The target is a bacterial IS607 family transposase.

Target sequence: MKLSTYARQQGISYKTAWRWYKAGMLDAYQTETGTVIVRDPQTVQPLTGRIALYARVSSLDQKEDLTRQLARLKDYAAAKGYQVSKEVTEIASGLNDKRPKLEKLLADSSIGTIIVENRDRLTRFGAHYIVTLLEAQGRHVEMIFQTDTDDELVDDFVSVITSMAARMYGRPHSKRRAEKIKQCVEHVMQDEEPEECSSSRAIGSNETSMMHNKRSL

Starting minibinder sequence: NKALDREFDRFVSLLLSFLRAAYRFKKSRSRRERRRLMRLMYRLMRQIMISYGRVMELLDEYEAAQQ

In silico complex, binder last:
């Protein structure tokens, strides 16, 4: 039936029915002429494909936290009326680029929506790229706890810096400077003003010296 | 290796400036100041990425010269 007919039958405004269509709450499609057709007016489930839950903790020590995280995801899905097709749990660091269960889930095109507790449960780095790639495929990530967009962006910047430090840590001639950078990042993440990570001393046999022309006197 | 040390010092200086801006952003309640700090963080991140690339190139050259 036409979306306008659906709206009348449900006793809602056309604007409300349109918002439901745009949100993927209706089993509906748009024709070449722009008309929206509702196939099953009794279905409120999104048309974004099947739904998966993804839960992650960083180590085996946190296995009980993983169980609690999954329980919260299941409660959220039940409250929204979602039919969950897959429950995926993973024990892997958010800084590790090897996450085979997440990778398998991302590669499964039958999964249209992935539900995570928050952005950090998906990944510490590059969450924006994952979301953007999925959106280009008509797939989507739903987060139970949304943070302020500006705060998310700051966290992404910090994650990029952390990745740079990790890559430098793998190089023998930059390892000590990479460790110093990690310490500065940790201070900011703990709501502490970062120490001056000065390199004003020249680099010598003791890594307390950097460039001499930047020394404080 | 003077070029590597110079670029490393620039990289660390940019990172510290960024982290201070991020700290001030988290503490600020002024919408005007938060927008200004966000623009500053964007500019600094672009400079950090350029400087990082130069550091990594100089590290590659230094390590190749050890063979």
């Amino acid at each position: 039936m036409k979306l306008s007919t659906y709206a009348r039958q449900q006793g809602i405004s056309y604007k409300t029915a349109w918002r439901w269509y745009k949100a993927g709450m209706l089993d509906a499609y748009q024709t070449e002429t722009g008309t929206v057709i509702v196939r099953d007016p009794q279905t409120v489930q999104p048309l974004t494909g099947r739904i998966a839950l993804y839960a992650r903790v960083s180590s085996l020590d946190q296995k009980e936290d993983l169980t609690r995280q999954l329980a919260r995801l299941k409660d959220y899905a039940a409250a929204k009326g979602y039919q969950v097709s897959k429950e995926v749990t993973e024990i892997a660091s958010g800084l590790n680029d090897k996450r085979p269960k997440l990778e398998k889930l991302l590669a499964d095109s039958s999964i249209g929506t992935i539900i995570v507790e928050n952005r950090d449960r998906l990944t510490r780095f590059g969450a924006h790229y994952i979301v953007t790639l999925l959106e280009a495929q008509g797939r989507h990530v739903e987060m139970i706890f949304q943070t302020d967009t500006d705060d998310e962006l700051v966290d992404d910047f910090v994650s990029v810096i952390t990745s740079m430090a990790a890559r430098m840590y793998g190089r023998p001639h930059s390892k000590r400077r990479a460790e110093k950078i990690k310490q500065c990042v940790e201070h900011v993440m703990q709501d502490e003003e970062p120490e001056e990570c000065s390199s004003s001393r020249a680099i010598g046999s003791n890594e307390t010296s950097m460039m001499h022309n930047k020394r404080s006197l | 290796n003077k070029a590597l040390d110079r670029e490393f010092d620039r990289f660390v200086s940019l990172l510290l400036s960024f982290l201070r801006a991020a700290y001030r952003f988290k503490k600020s309640r002024s919408r005007r100041e938060r927008r200004r700090l966000m623009r500053l963080m964007y500019r600094l991140m672009r400079q950090i990425m350029i400087s990082y690339g130069r550091v990594m190139e100089l590290l590659d050259e230094y390590e190749a010269a050890q063979q």

The site is mostly helical. Its nonpolar middle includes target L153, F157, I161, M164, M168 and I181, bordered by charged residues such as D150, R171, R177 and D191. The 67-residue binder lays two helices across it. Every residue named here with a number above 100 is the target's, and the rest are the binder's. All structures are generated by a model and all outcomes are predicted from them, with nothing measured. Each variant is compared with the baseline, the best design up to that point.

## Variant 1: position 63

The replacement is E to Q at position 63, in helix 2, where E63 forms a salt bridge with target R171. Predicted binding is about the same, and the starting design remains the baseline. Q63 hydrogen-bonds to R171 and rests against P172, which may make up for the lost charge pair.

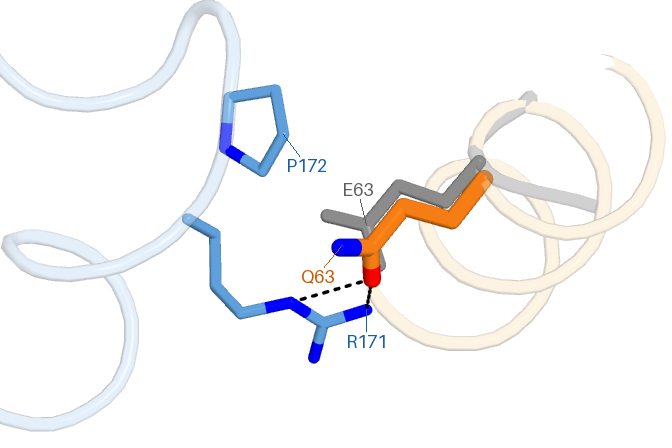
E to Q at position 63 near R171 and P172, with the old side chain gray, the new one orange and target residues blue. Here and below, any dashes link polar atoms that lie close in one sampled model; only those that persist from model to model count as bonds in the text.

## Variant 2: position 25

In helix 1, F25 lies against target D150 and V154. With F to Y at position 25, the design is about as likely to bind, by the model, and the baseline stays. Y25 has the same neighbors, so the added hydroxyl seems to contribute little.

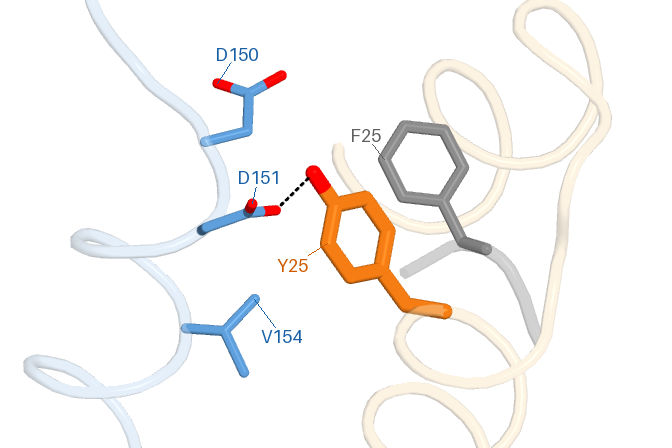
F to Y at position 25, with target D150, D151 and V154.

## Variant 3: position 42

Y to V at position 42 removes a helix 2 ring that touches target L153 and F157. The variant is expected to bind about equally well and is not kept. V42 reaches only F157, suggesting that the contact with L153 is dispensable here.

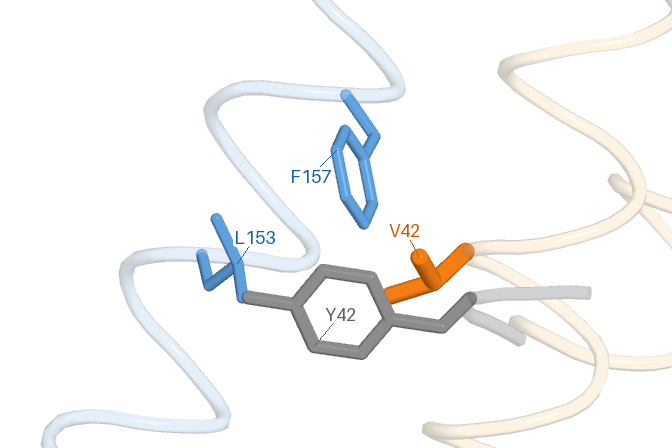
Y to V at position 42, beside target L153 and F157.

## Variant 4: position 15

L to M at position 15 alters a helix 1 residue seated against target I161 and I181. Predicted binding holds level, so L15 stays. M15 keeps both partners and adds M164, while binder K26 loses its links to V188 and D191. These changes may offset each other.

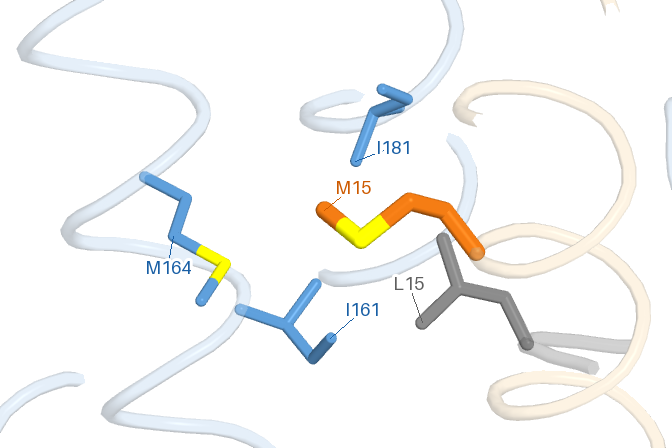
L to M at position 15, among target I161, M164 and I181.

## Variant 5: position 20

R20, in helix 1, only grazes target P194. R to K at position 20 gives neither a stronger nor a weaker predicted binder, and is set aside. K20 preserves the charge and the marginal contact, which probably explains the tie.

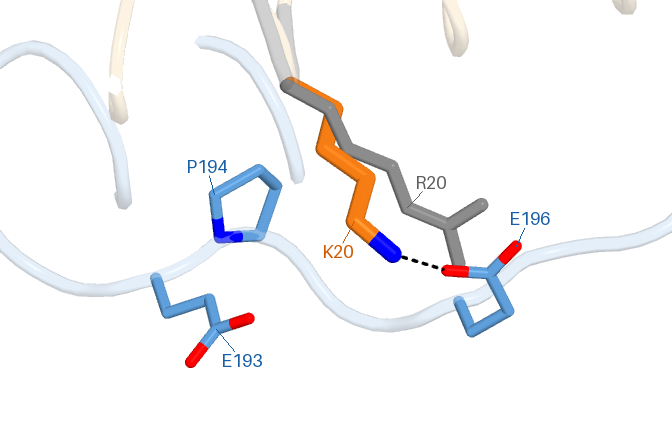
R to K at position 20, near target E193, P194 and E196.

## Variant 6: positions 41 and 62

Two helix 2 replacements come together: M to F at position 41 and Y to T at position 62. M41 contacts target F157, and Y62 contacts H173. By the model, the pair is about as likely to bind as the baseline, and neither is kept. In a shifted pose, F41 meets V154 and F157, while T62 nearly loses H173. Their separate effects cannot be told apart.

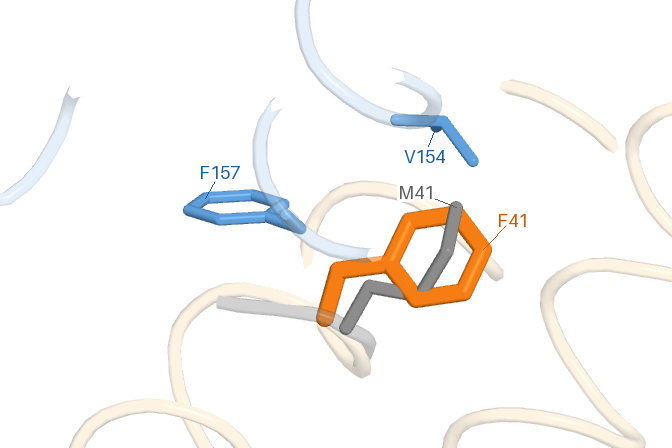
M to F at position 41, with target V154 and F157.

## Variant 7: position 42

Y to E at position 42 puts an acid in place of the ring lying on target L153 and F157. Expected binding hardly moves, and Y42 stays. Like valine, glutamate retains only the F157 contact, so this position appears to tolerate quite different chemistry.

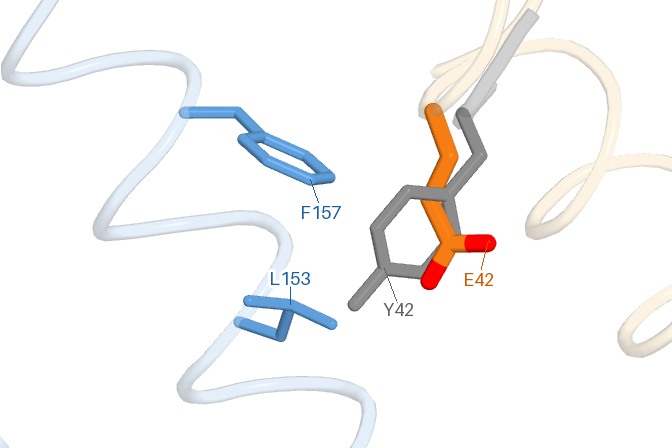
Y to E at position 42, beside target L153 and F157.

## Variant 8: position 25

F to R at position 25 exchanges the ring next to target D150 and V154 for a long, positively charged side chain. This variant is predicted to bind far better and becomes the baseline.

R25 forms salt bridges with target D148 and D151. The pose shifts, bringing binder F8 against K180 and I181, and binder L4 against R177. The likely reason for the gain is that arginine complements an acidic patch whose charge neither phenylalanine nor tyrosine can balance.

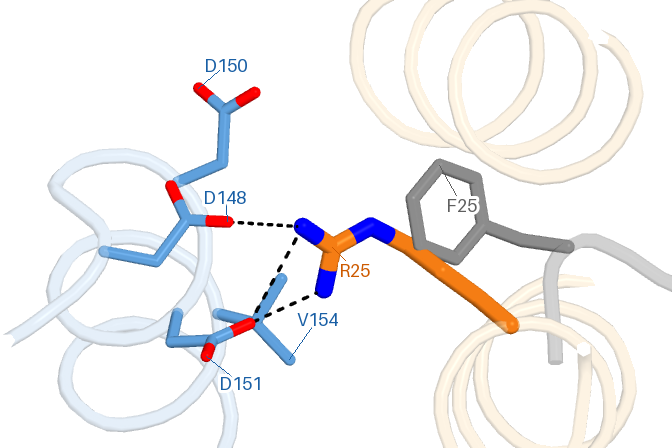
F to R at position 25, with target D148, D150, D151 and V154.

## Variant 9: position 8

F to L at position 8 shrinks a helix 1 side chain that now touches target R177, K180 and I181. The result is expected to be a stronger binder, and L8 is carried forward with R25.

The pose moves again, and L8 sits against H173 and R177. Binder D5 gains a hydrogen bond to H173, and D9 a salt bridge with R177. The smaller side chain may let this end of the helix settle where those polar pairs can form.

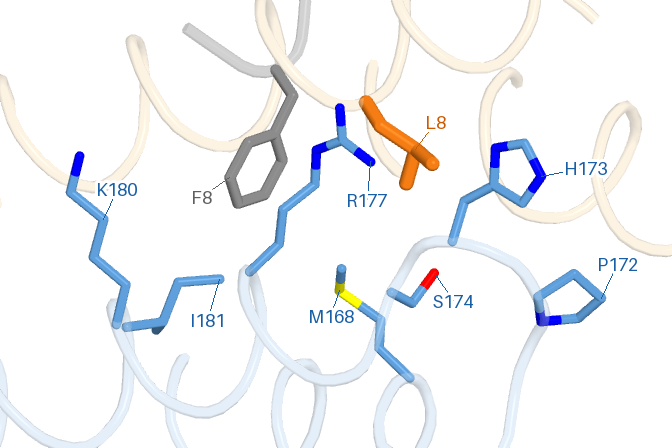
F to L at position 8, with target residues including H173, R177, K180 and I181.

## Variant 10: position 41

In the current baseline, M41 rests on target V154. M to Q at position 41 makes it polar at a similar length. The variant is predicted to bind worse, so M41 stays. Q41 still touches V154, but an amide is probably a poorer partner for valine than methionine or phenylalanine is. Binder D5 and L8 also lose their contacts with H173, which may contribute.

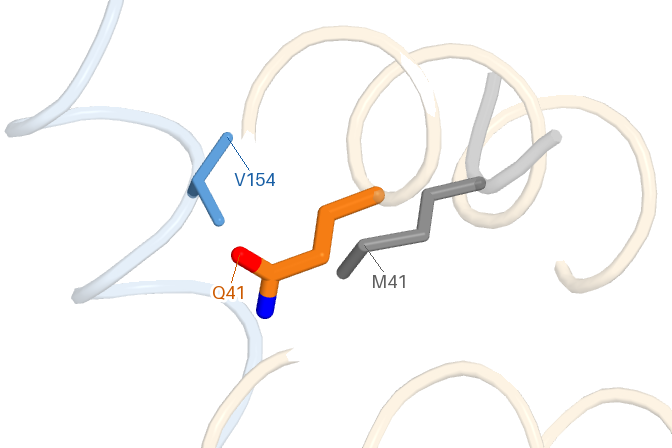
M to Q at position 41, next to target V154.

## Variant 11: position 25

R to T at position 25 puts a short, neutral residue where arginine currently pairs with target D151. By the model, this design is far less likely to bind, and R25 is retained. T25 touches V154, the salt bridge is gone, and in the shifted pose binder M38, M45 and I48 lose nonpolar contacts. This supports the idea that a long, positive side chain here anchors the binder.

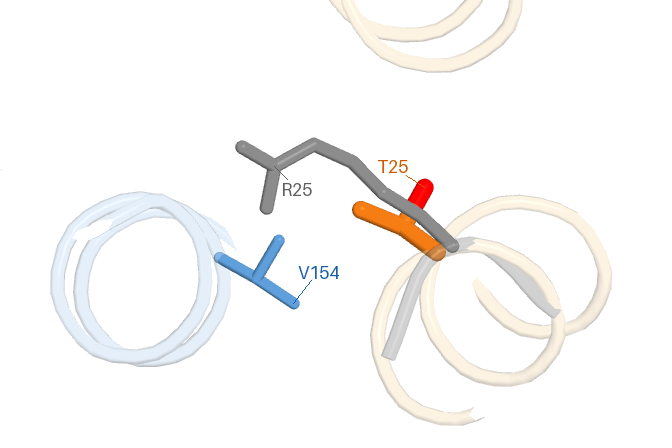
R to T at position 25, next to target V154.

## Variant 12: positions 15 and 16

L to V at position 15 is combined with L to I at position 16, both in helix 1. L15 contacts target I161 and I181, and L16 contacts K180 and C184. The pair is predicted to bind better, and both replacements enter the baseline.

V15 keeps the same partners, while I16 touches C184 and C197. Nearby, binder F11 regains I181 and R20 comes against P194. These beta-branched side chains may fit the surface more closely, but neither can be credited alone.

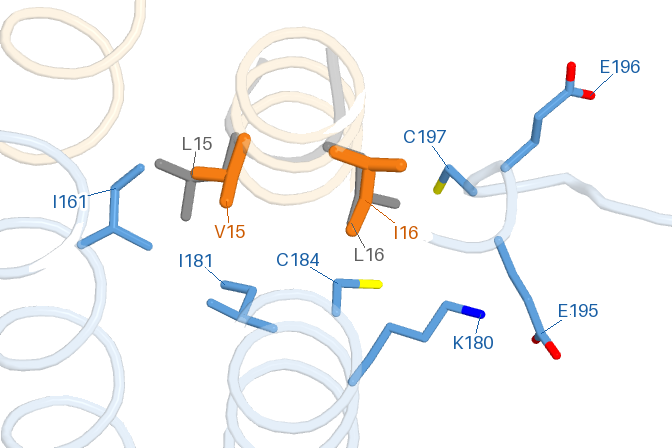
L to V at position 15 and L to I at position 16, with target residues including I161, I181, C184 and C197.

## Variant 13: position 62

Y62 now leans on target P172, near the end of helix 2. Y to R at position 62 leaves predicted binding essentially unchanged and is not adopted. R62 hydrogen-bonds to H173 as binder D5 and L8 lose that residue, so one interaction may simply substitute for others.

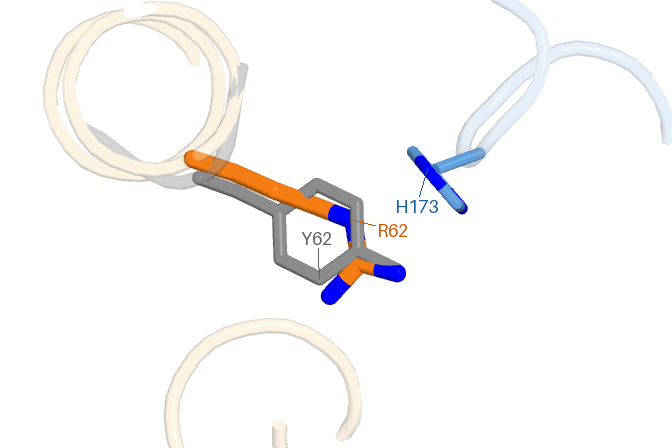
Y to R at position 62, beside target H173.

## Variant 14: position 45

M to Q at position 45 introduces an amide where helix 2 meets target L153 and F157. The variant is expected to be a comparable binder, and M45 stays. Q45 keeps only F157. The contacts do not explain why glutamine is tolerated here but not at position 41.

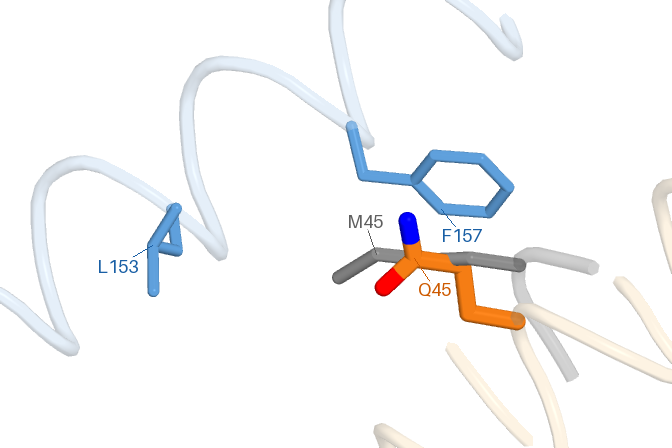
M to Q at position 45, with target L153 and F157.

## Variant 15: positions 11 and 42

F to I at position 11 accompanies Y to M at position 42. F11, in helix 1, sits among target M164, M168 and I181, while Y42 touches L153 and hydrogen-bonds to D150. The model finds binding about as likely as before, and the baseline holds. I11 only brushes M168, and M42 keeps just L153. The contacts offer no clear reason why these losses cost so little.

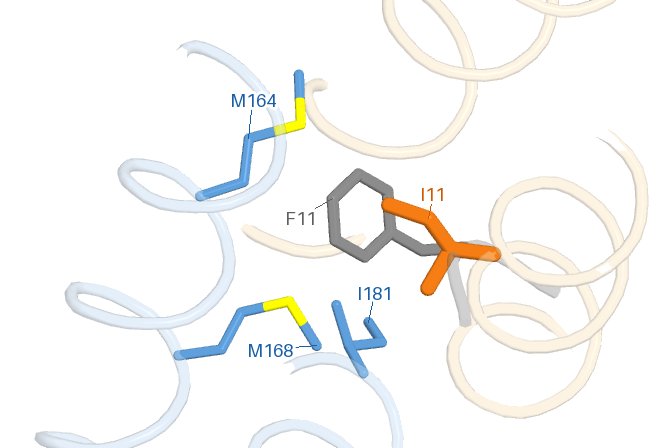
F to I at position 11, with target M164, M168 and I181.

## Variant 16: positions 11 and 13

F to Y at position 11 is paired with S to R at position 13. F11 contacts target M164, M168 and I181, while S13, on the same helix, scarcely reaches C197. Predicted binding is similar, and neither is carried forward. Y11 keeps the ring's partners and R13 lies against C197, an extra contact that seems to add little in this pair.

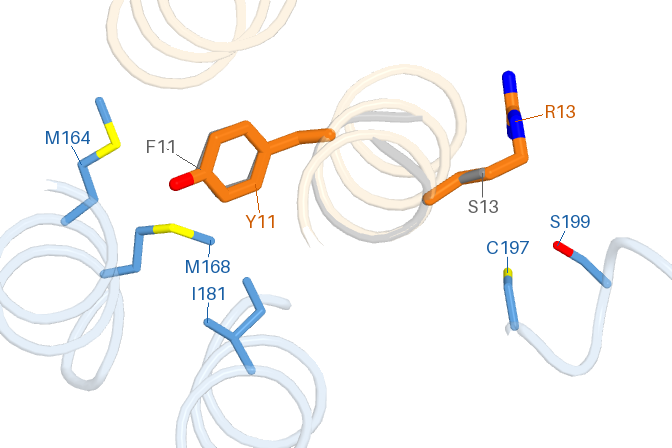
F to Y at position 11 and S to R at position 13, with target M164, M168, I181, C197 and S199.

## Variant 17: position 62

Y to N at position 62 swaps the ring on target P172 for a small amide. The design is expected to bind about as well, leaving the baseline in place. N62 makes only glancing contact with H173. Together with the threonine and arginine variants, this suggests a permissive edge position.

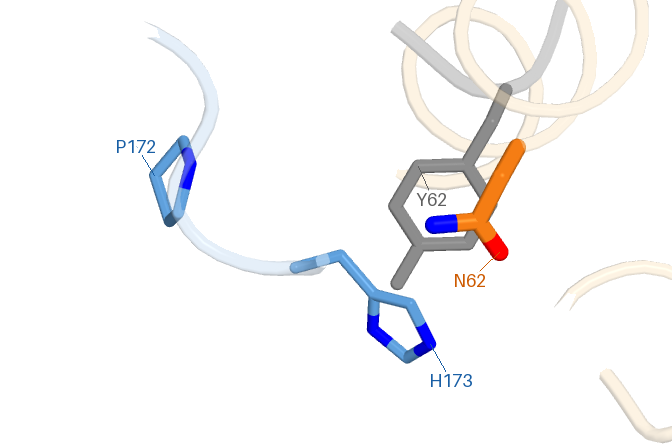
Y to N at position 62, near target P172 and H173.

## The final design

The best design overall is variant 12, which differs from the start by carrying L8, V15, I16 and R25. It is predicted to bind far better than the start, and its interface is modelled with confidence.

Final sequence: NKALDRELDRFVSLVISFLRAAYRRKKSRSRRERRRLMRLMYRLMRQIMISYGRVMELLDEYEAAQQ

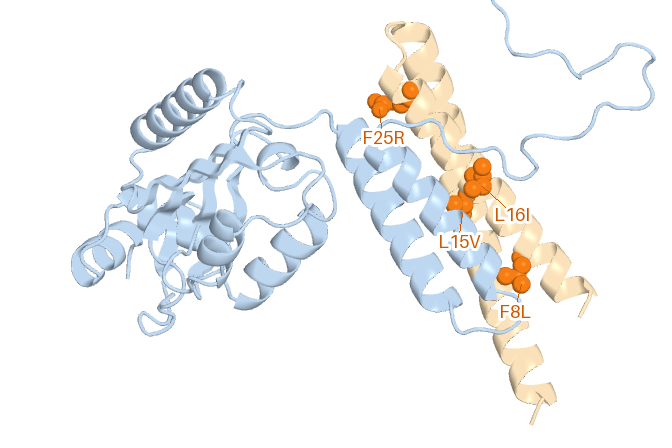
The whole final complex, with the target pale blue, the binder pale orange and side chains that differ from the start as orange spheres.

## What the target wants

The predictions most clearly favor arginine at binder position 25, facing target D148 and D151. They also favor leucine over phenylalanine at position 8, beside H173 and R177, and the pair V15 and I16 against I161, I181 and C184.

Binder F18, L19, I48, M49 and Y52 cover more of the nonpolar middle, while D5 and D9 pair with target R177, and D60 with R171. These roles rest on the modelled structure alone, since no variant alters them. Positions 11, 13, 20, 42, 45, 62 and 63 accept the replacements tried with little predicted effect.

The predictions favor keeping position 41 nonpolar against target V154 and avoiding glutamine there. Above all, they argue against an aromatic or short neutral side chain at position 25, where a long, positive one can reach the acidic patch.